The target is the biotin carboxyl carrier protein of acetyl-CoA carboxylase from Lactobacillaceae.

Target sequence: MNEQEIERLVDKFERSSLNEMQISDNNFKLLLTKPHHSNAANSAAPVATSAPVQTAEAPTEDGAVVPAPLVGLVYLAAQPGKPVFKSVGDQVKAGDVVCLIEAMKVVNEVKSPYDGILREVLVEDGSLVEYDQPLFRIEKN

Starting minibinder sequence: SNLARRMREYITEIAISYDKEERKELVEKLEELAEKFSEEAKKKAKKFKKHLEKYNKDEDDKKLYEKAAKAQNELHLYVRENAN

All structures and changes in binding described here are computed predictions, and none has been measured.

The first mutant makes Y18W+H76L in the starting binder, our initial template. Tyr18, in a loop, hydrogen bonds to target Glu102 and rests on target Lys105, while His76 in helix 4 lies against target Val71, Glu130 and Tyr131. The pair is predicted to impair binding. No reliable pose emerges, so the new contacts are unknown. Tryptophan lacks the tyrosine hydroxyl, which may matter, but either substitution could be responsible.

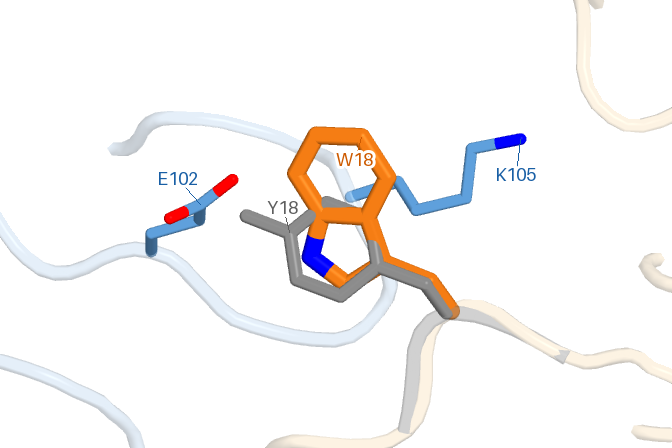
Y18W laid onto the template's pose, with the old side chain in gray, the new one in orange, and target Glu102 and Lys105 in blue. The close-ups each come from a single predicted structure, whose polar contacts are dashed; the discussion ignores those that don't recur across predictions.

E59D shortens a binder loop residue that forms a salt bridge with target Lys105. Predicted affinity is essentially unchanged, and the template keeps Glu59. Aspartate retains the charge but makes no lasting contact with the target, which suggests that this salt bridge contributes little.

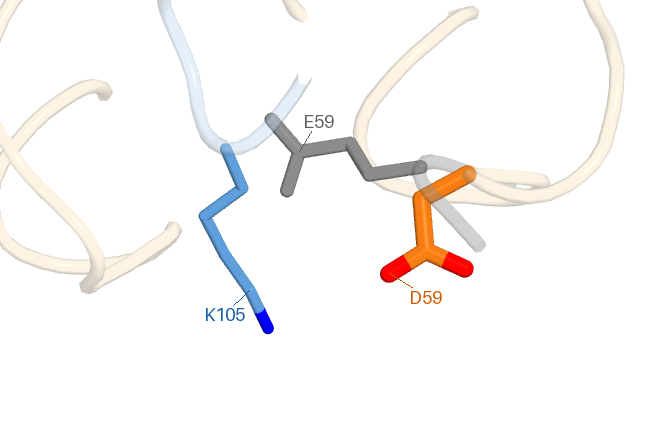
E59D, shown with target Lys105.

In R8L+A68V, the residues replaced are Arg8 of helix 1, salt-bridged to target Glu130, and Ala68 of helix 4, which grazes target Met104. The modelled interface deteriorates. Leu8 finds no steady partner, and the binder shifts so that its Val68, Leu52 and Tyr55 press against Met104. Binder Tyr65 loses its hydrogen bond to the target Ala103 backbone and its packing against target Asn108, and binder Gln72 leaves target Val71. The added packing apparently cannot repay these losses.

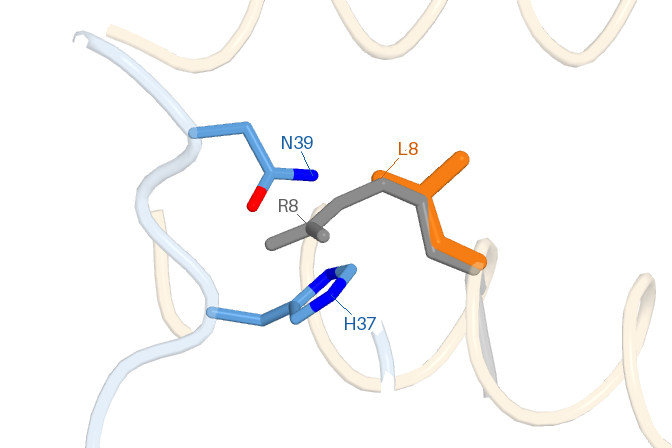
R8L, with the old binder laid onto the new pose and target His37 and Asn39 drawn.

R8E reverses the charge of the same arginine opposite target Glu130. Predicted affinity falls. Glu8 now puts one carboxylate near another, and binder Gln72 again slips off target Val71. Because this substitution stands alone, it speaks directly to position 8: trading attraction for repulsion is the likely cost.

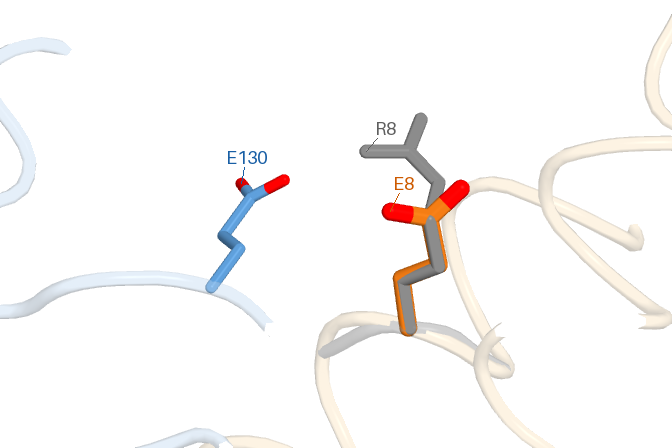
R8E beside target Glu130, with the old binder laid onto the new pose.

A15E+L77A changes two nonpolar contacts. Ala15 in helix 1 sits against target Val71 and shares a backbone-to-backbone hydrogen bond with target Met104, and Leu77 in helix 4 leans on target Tyr131. The mutant is strongly disfavored by the calculation and has no dependable pose. Where two backbones approach so closely, a charged side chain may lack both room and water, although shortening Leu77 could also contribute.

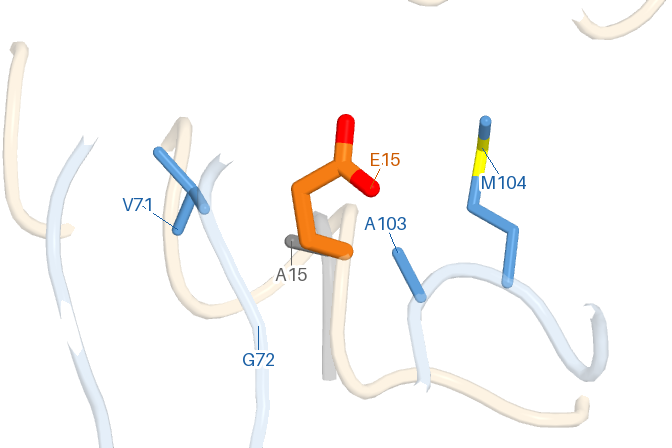
A15E among target Val71, Gly72, Ala103 and Met104.

A15I+E59D puts a branched hydrophobic residue in place of the alanine that meets target Val71 and Met104, and again shortens the partner of target Lys105. It is expected to reduce affinity. Ile15 keeps the backbone hydrogen bond and touches target Val71, Ala103 and Met104, while Asp59 is unpaired. Elsewhere, binder Arg8, Arg23 and His76 lose contact with target Glu130, Met104 and Tyr131, respectively. Since E59D alone is neutral, isoleucine is the probable cause, gaining local packing at the expense of the wider fit.

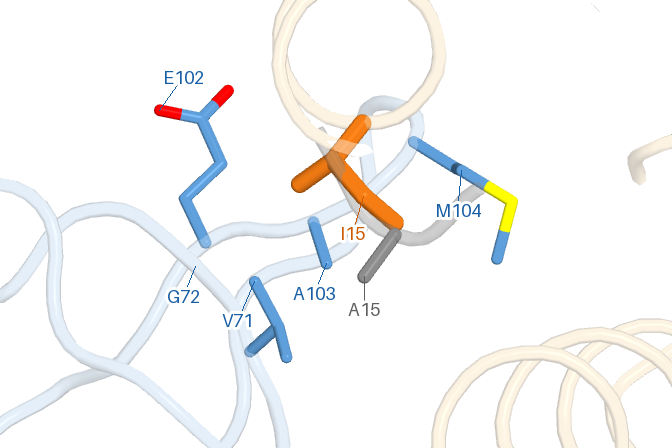
A15I with target Val71, Gly72, Glu102, Ala103 and Met104.

A15Y+Q72M+L77E+R80N combines position 15 with three sites in helix 4. Ala15 and Gln72 both touch target Val71, Leu77 contacts target Tyr131, and Arg80 hydrogen bonds to that tyrosine's backbone. Predicted affinity falls steeply, and the binder cannot be placed with confidence. An aromatic ring may well be too large for position 15, but the four substitutions cannot be judged separately.

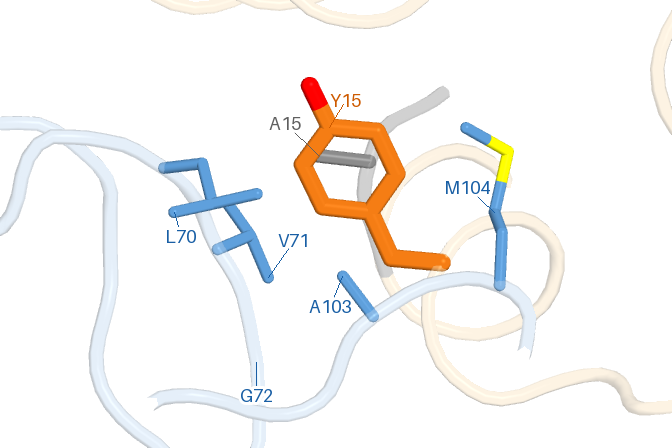
A15Y with target Leu70, Val71, Gly72, Ala103 and Met104.

E21K+R80K alters Glu21 in helix 2, which has no stable target contact, and Arg80, the hydrogen bond donor to the backbone of target Tyr131. The modelled interface improves, and this mutant becomes the template. Lys80 makes the same hydrogen bond and Lys21 has no steady partner, so the contacts do not explain the gain.

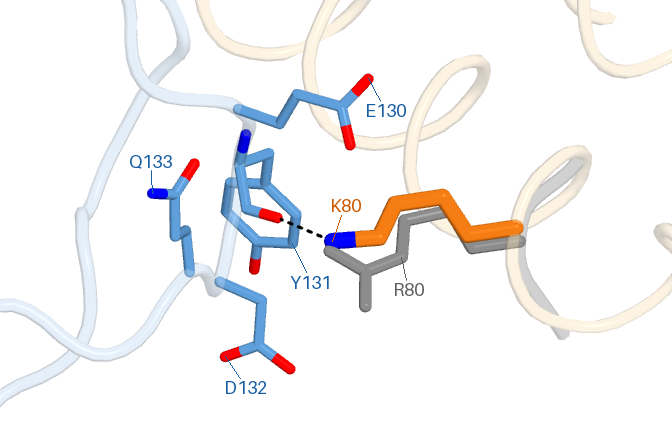
R80K near target Glu130, Tyr131, Asp132 and Gln133.

Next comes A15G+L52A+H76N+L77Q. Ala15 adjoins target Val71 and Met104, Leu52 in helix 3 brushes that methionine, and His76 and Leu77 both contact target Tyr131, with the histidine also reaching target Val71 and Glu130. The combination is predicted to impair binding severely. It yields no trustworthy pose. Each substitution reduces the nonpolar surface available for packing, and glycine may also loosen helix 1, so the damage could be cumulative.

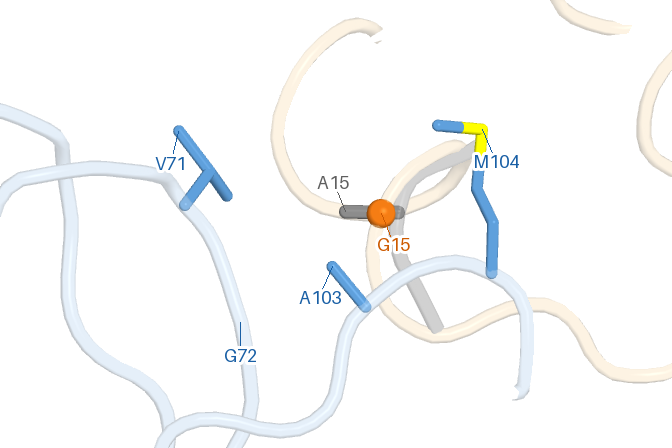
A15G beside target Val71, Gly72, Ala103 and Met104.

R8M+R23Q+E59R+L77G replaces the salt-bridge partners of target Glu130 and Lys105, along with Arg23 of helix 2, which lies on target Met104, and Leu77, which lies on target Tyr131. The modelled interface deteriorates sharply. Met8 has no steady contact, Gln23 and Gly77 scarcely reach their former partners, and Arg59 brings positive charge close to Lys105. Binder Gln72 also loses target Val71, and binder Lys80 loses its hydrogen bond. Lost packing and poorer charge matching probably add together.

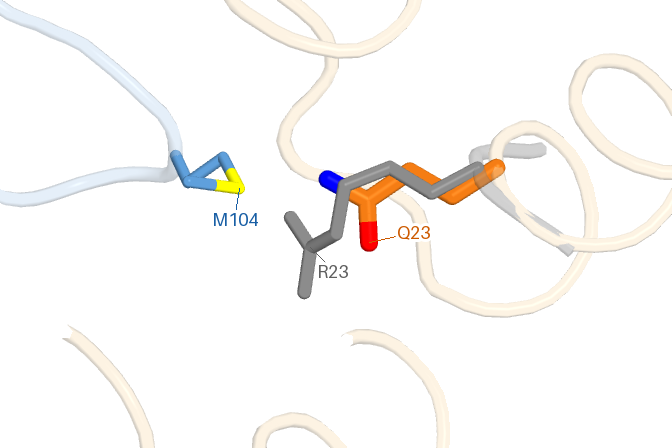
R23Q and target Met104, with the old binder laid onto the new pose.

Now consider T12G+Y18R+E35K+H76A. In the template, Thr12 of helix 1 contacts target Val71 and Leu128, and Tyr18 meets target Glu102 and Lys105. Glu35 of helix 2 has no steady partner, and His76 touches target Val71, Glu130 and Tyr131. Predicted affinity rises, and all four substitutions are carried forward.

Arg18 forms a salt bridge with Glu102 while still lying along Lys105. Gly12 and Ala76 make only glancing contact, and binder Ile11 settles onto Val71 as binder Gln72 leaves it. Binder Lys80 exchanges its hydrogen bond for a salt bridge with target Asp132. The new charge pairs plausibly outweigh the lost packing, though no single substitution can take the credit.

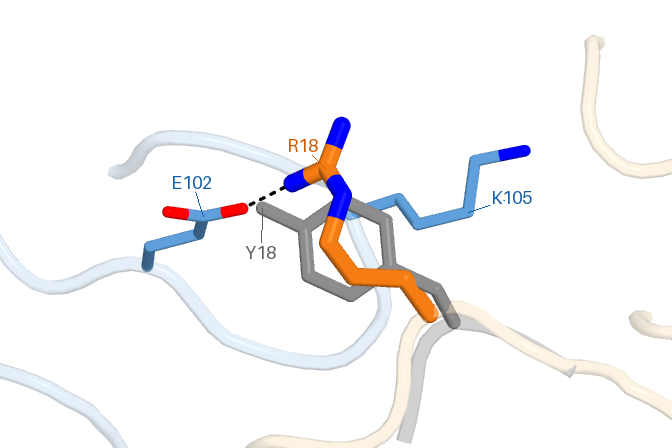
Y18R with target Glu102 and Lys105.

K44L+N73V introduces two hydrophobic residues. Lys44 in helix 3 makes no regular contact with the target, whereas Asn73 in helix 4 hydrogen bonds to the backbone of target Pro69 and lies against target Leu70 and Tyr131. The pair is favored by the calculation and enters the template. Val73 gives up the hydrogen bond but keeps both packing partners, and Leu44 remains unengaged. Binder Gln72 returns to target Val71, now also hydrogen bonding to its backbone. A compact nonpolar residue may suit this hydrophobic patch better, although an effect of Leu44 cannot be excluded.

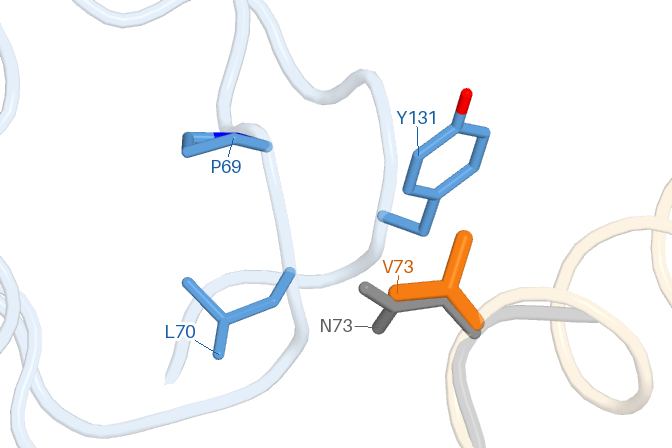
N73V with target Pro69, Leu70 and Tyr131, the old binder laid onto the new pose.

V73I adds one carbon to the valine that contacts target Leu70 and Tyr131. It is expected to reduce affinity, so valine stays. Ile73 touches the same residues, but binder Gln72 loses both its packing and its hydrogen bond at target Val71. The extra bulk may hold helix 4 slightly away from the target, with the cost falling on a neighbor.

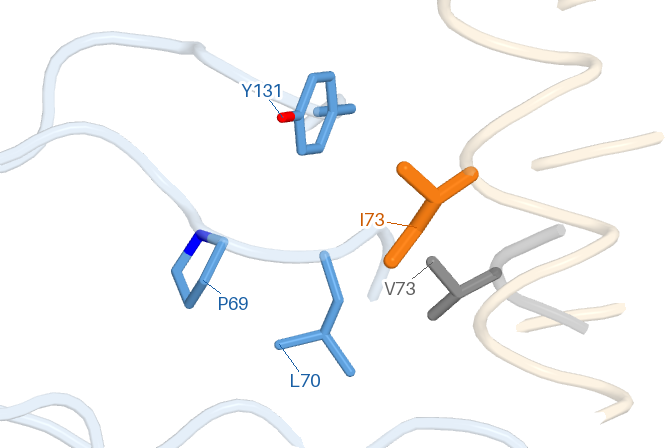
V73I beside target Pro69, Leu70 and Tyr131.

R8H+I14N+R18K+L77V replaces the arginines paired with target Glu130 and Glu102, the helix 1 isoleucine that skims target Met104, and the leucine on target Tyr131. Predicted affinity falls a long way, and no convincing pose is found. Histidine is short and mostly uncharged at neutral pH, making it a doubtful replacement for Arg8, but the other three substitutions may share responsibility.

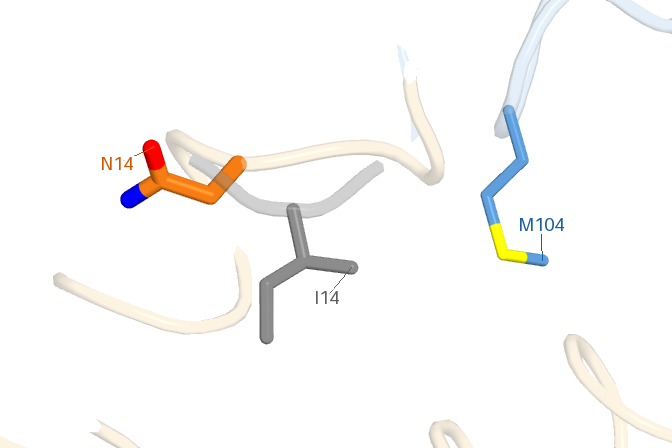
I14N and target Met104, with the mutant laid onto the template's pose.

R18W+E59W puts tryptophan at two binder loop positions, where Arg18 pairs with target Glu102 and both residues contact target Lys105. The modelled interface deteriorates greatly. Trp18 hardly reaches either target residue, and Trp59 makes no lasting contact. Binder Arg23 also leaves target Met104, and binder Gln72 loses its hydrogen bond. Large rings seem a poor match for this charged patch. Given that E59D loses its salt bridge harmlessly, the bridge from position 18 may be the more important loss.

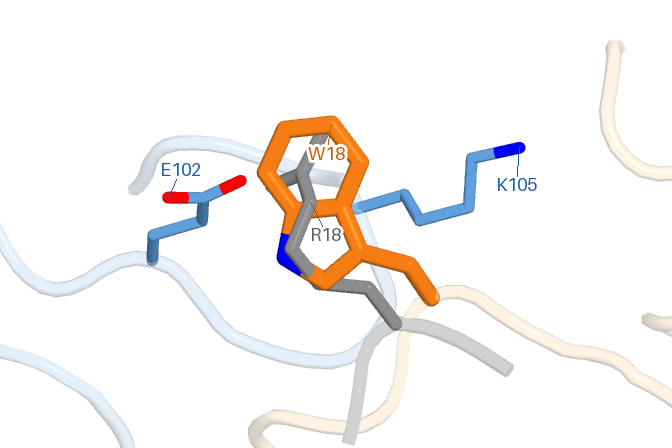
R18W with target Glu102 and Lys105.

G12A+R18Y+Q72E+A76L enlarges Gly12 and Ala76, which lightly touch target Val71 and, respectively, target Leu128 and Tyr131. It also restores tyrosine opposite target Glu102 and puts an acid in place of Gln72, which hydrogen bonds to the Val71 backbone. This mutant is heavily disfavored by the calculation. Ala12 meets Leu128, Leu76 meets Tyr131 and Tyr18 hydrogen bonds to Glu102, but Glu72 disengages, and binder Ile11 and Val73 lose target Val71 and Leu70, respectively. A carboxylate cannot donate a hydrogen bond as an amide can, which may explain part of the loss, alongside the missing Arg18 salt bridge.

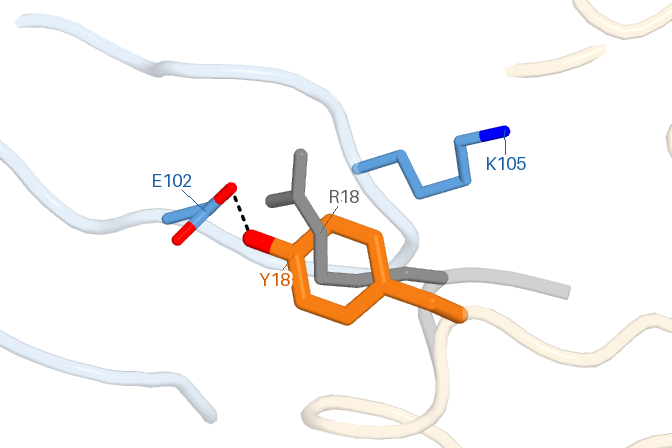
R18Y beside target Glu102 and Lys105.

L77K places a charged residue where leucine rests on target Tyr131. It is predicted to improve binding and joins the template. Lys77 rests on the same ring and gains no new partner, so the contacts leave the improvement unexplained. Its methylene chain presumably preserves the packing while its amino group stays in water.

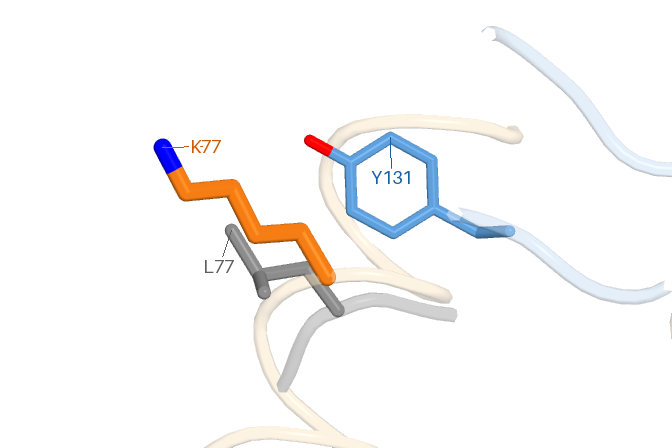
L77K against target Tyr131.

Y55D+K80Y changes Tyr55 of helix 3, which hydrogen bonds to the backbone of target Met104, and Lys80, which lies against target Asp132 in a salt bridge. The pair is expected to reduce affinity substantially, and the template is retained. The pose is too uncertain to interpret. Aspartate is unlikely to reproduce the tyrosine's hydrogen bond and tyrosine cannot supply the lysine's charge, so two separate anchors may be lost.

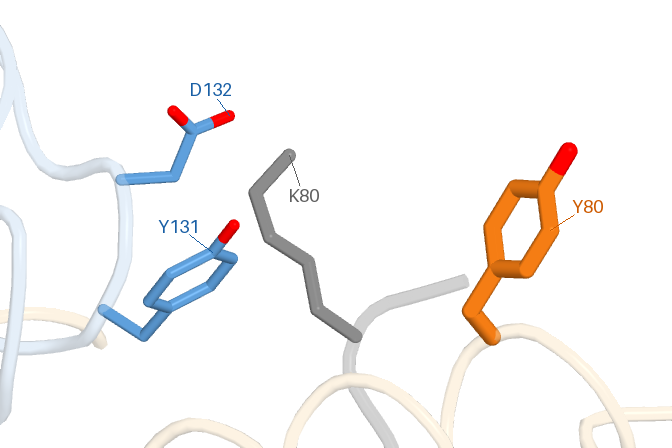
K80Y near target Tyr131 and Asp132, with the mutant laid onto the template's pose.

The best design overall is therefore the template carrying T12G+Y18R+E21K+E35K+K44L+N73V+H76A+L77K+R80K. Its interface is modelled with confidence, and its predicted binding is far better than that of the starting binder.

Final sequence: SNLARRMREYIGEIAISRDKKERKELVEKLEELAKKFSEEAKKLAKKFKKHLEKYNKDEDDKKLYEKAAKAQVELAKYVKENAN

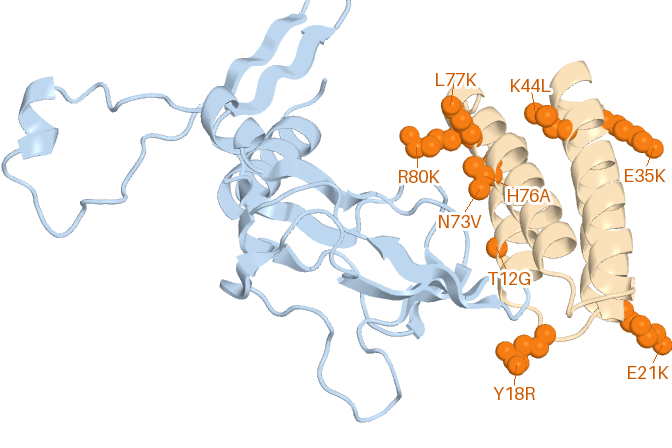
The whole final complex, with the target in pale blue, the binder in pale orange and the side chains that differ from the start as orange spheres.

For this target, the predictions favor a close fit around its Val71 and Met104. Binder Ala15 lies at the center, touching the valine and hydrogen bonding to the methionine backbone. Every mutant that replaces it is disfavored, though none changes it alone. Beside it, binder Ile11 and Ile16 supply hydrophobic contact with target Val71 and Leu73, and binder Arg23 lies on Met104. Binder Tyr55, Tyr65 and Gln72 offer neutral hydrogen bonding groups to the target backbone at Met104, Ala103 and Val71, respectively. Tyr65 also covers target Met104, Val106 and Asn108, although it is never substituted here.

Along target Leu70 and Tyr131, the calculation prefers valine to isoleucine at binder position 73 and lysine to leucine at 77. Small residues are accommodated at 12 and 76. Around this core, the favored designs set positive side chains against the target's acids: binder Arg8 with Glu130, Arg18 with Glu102 and Lys80 with Asp132. The salt bridge from binder Glu59 to target Lys105 appears dispensable.

The predictions argue against an acid at binder position 8 and against added bulk at 15 or beyond valine at 73. With less certainty, because the substitutions come in groups, they also discourage tryptophan at 18, acids at 55 and 72, and short side chains at 77. An added contact is worth seeking only if the surrounding hydrogen bonds and charge pairs survive it.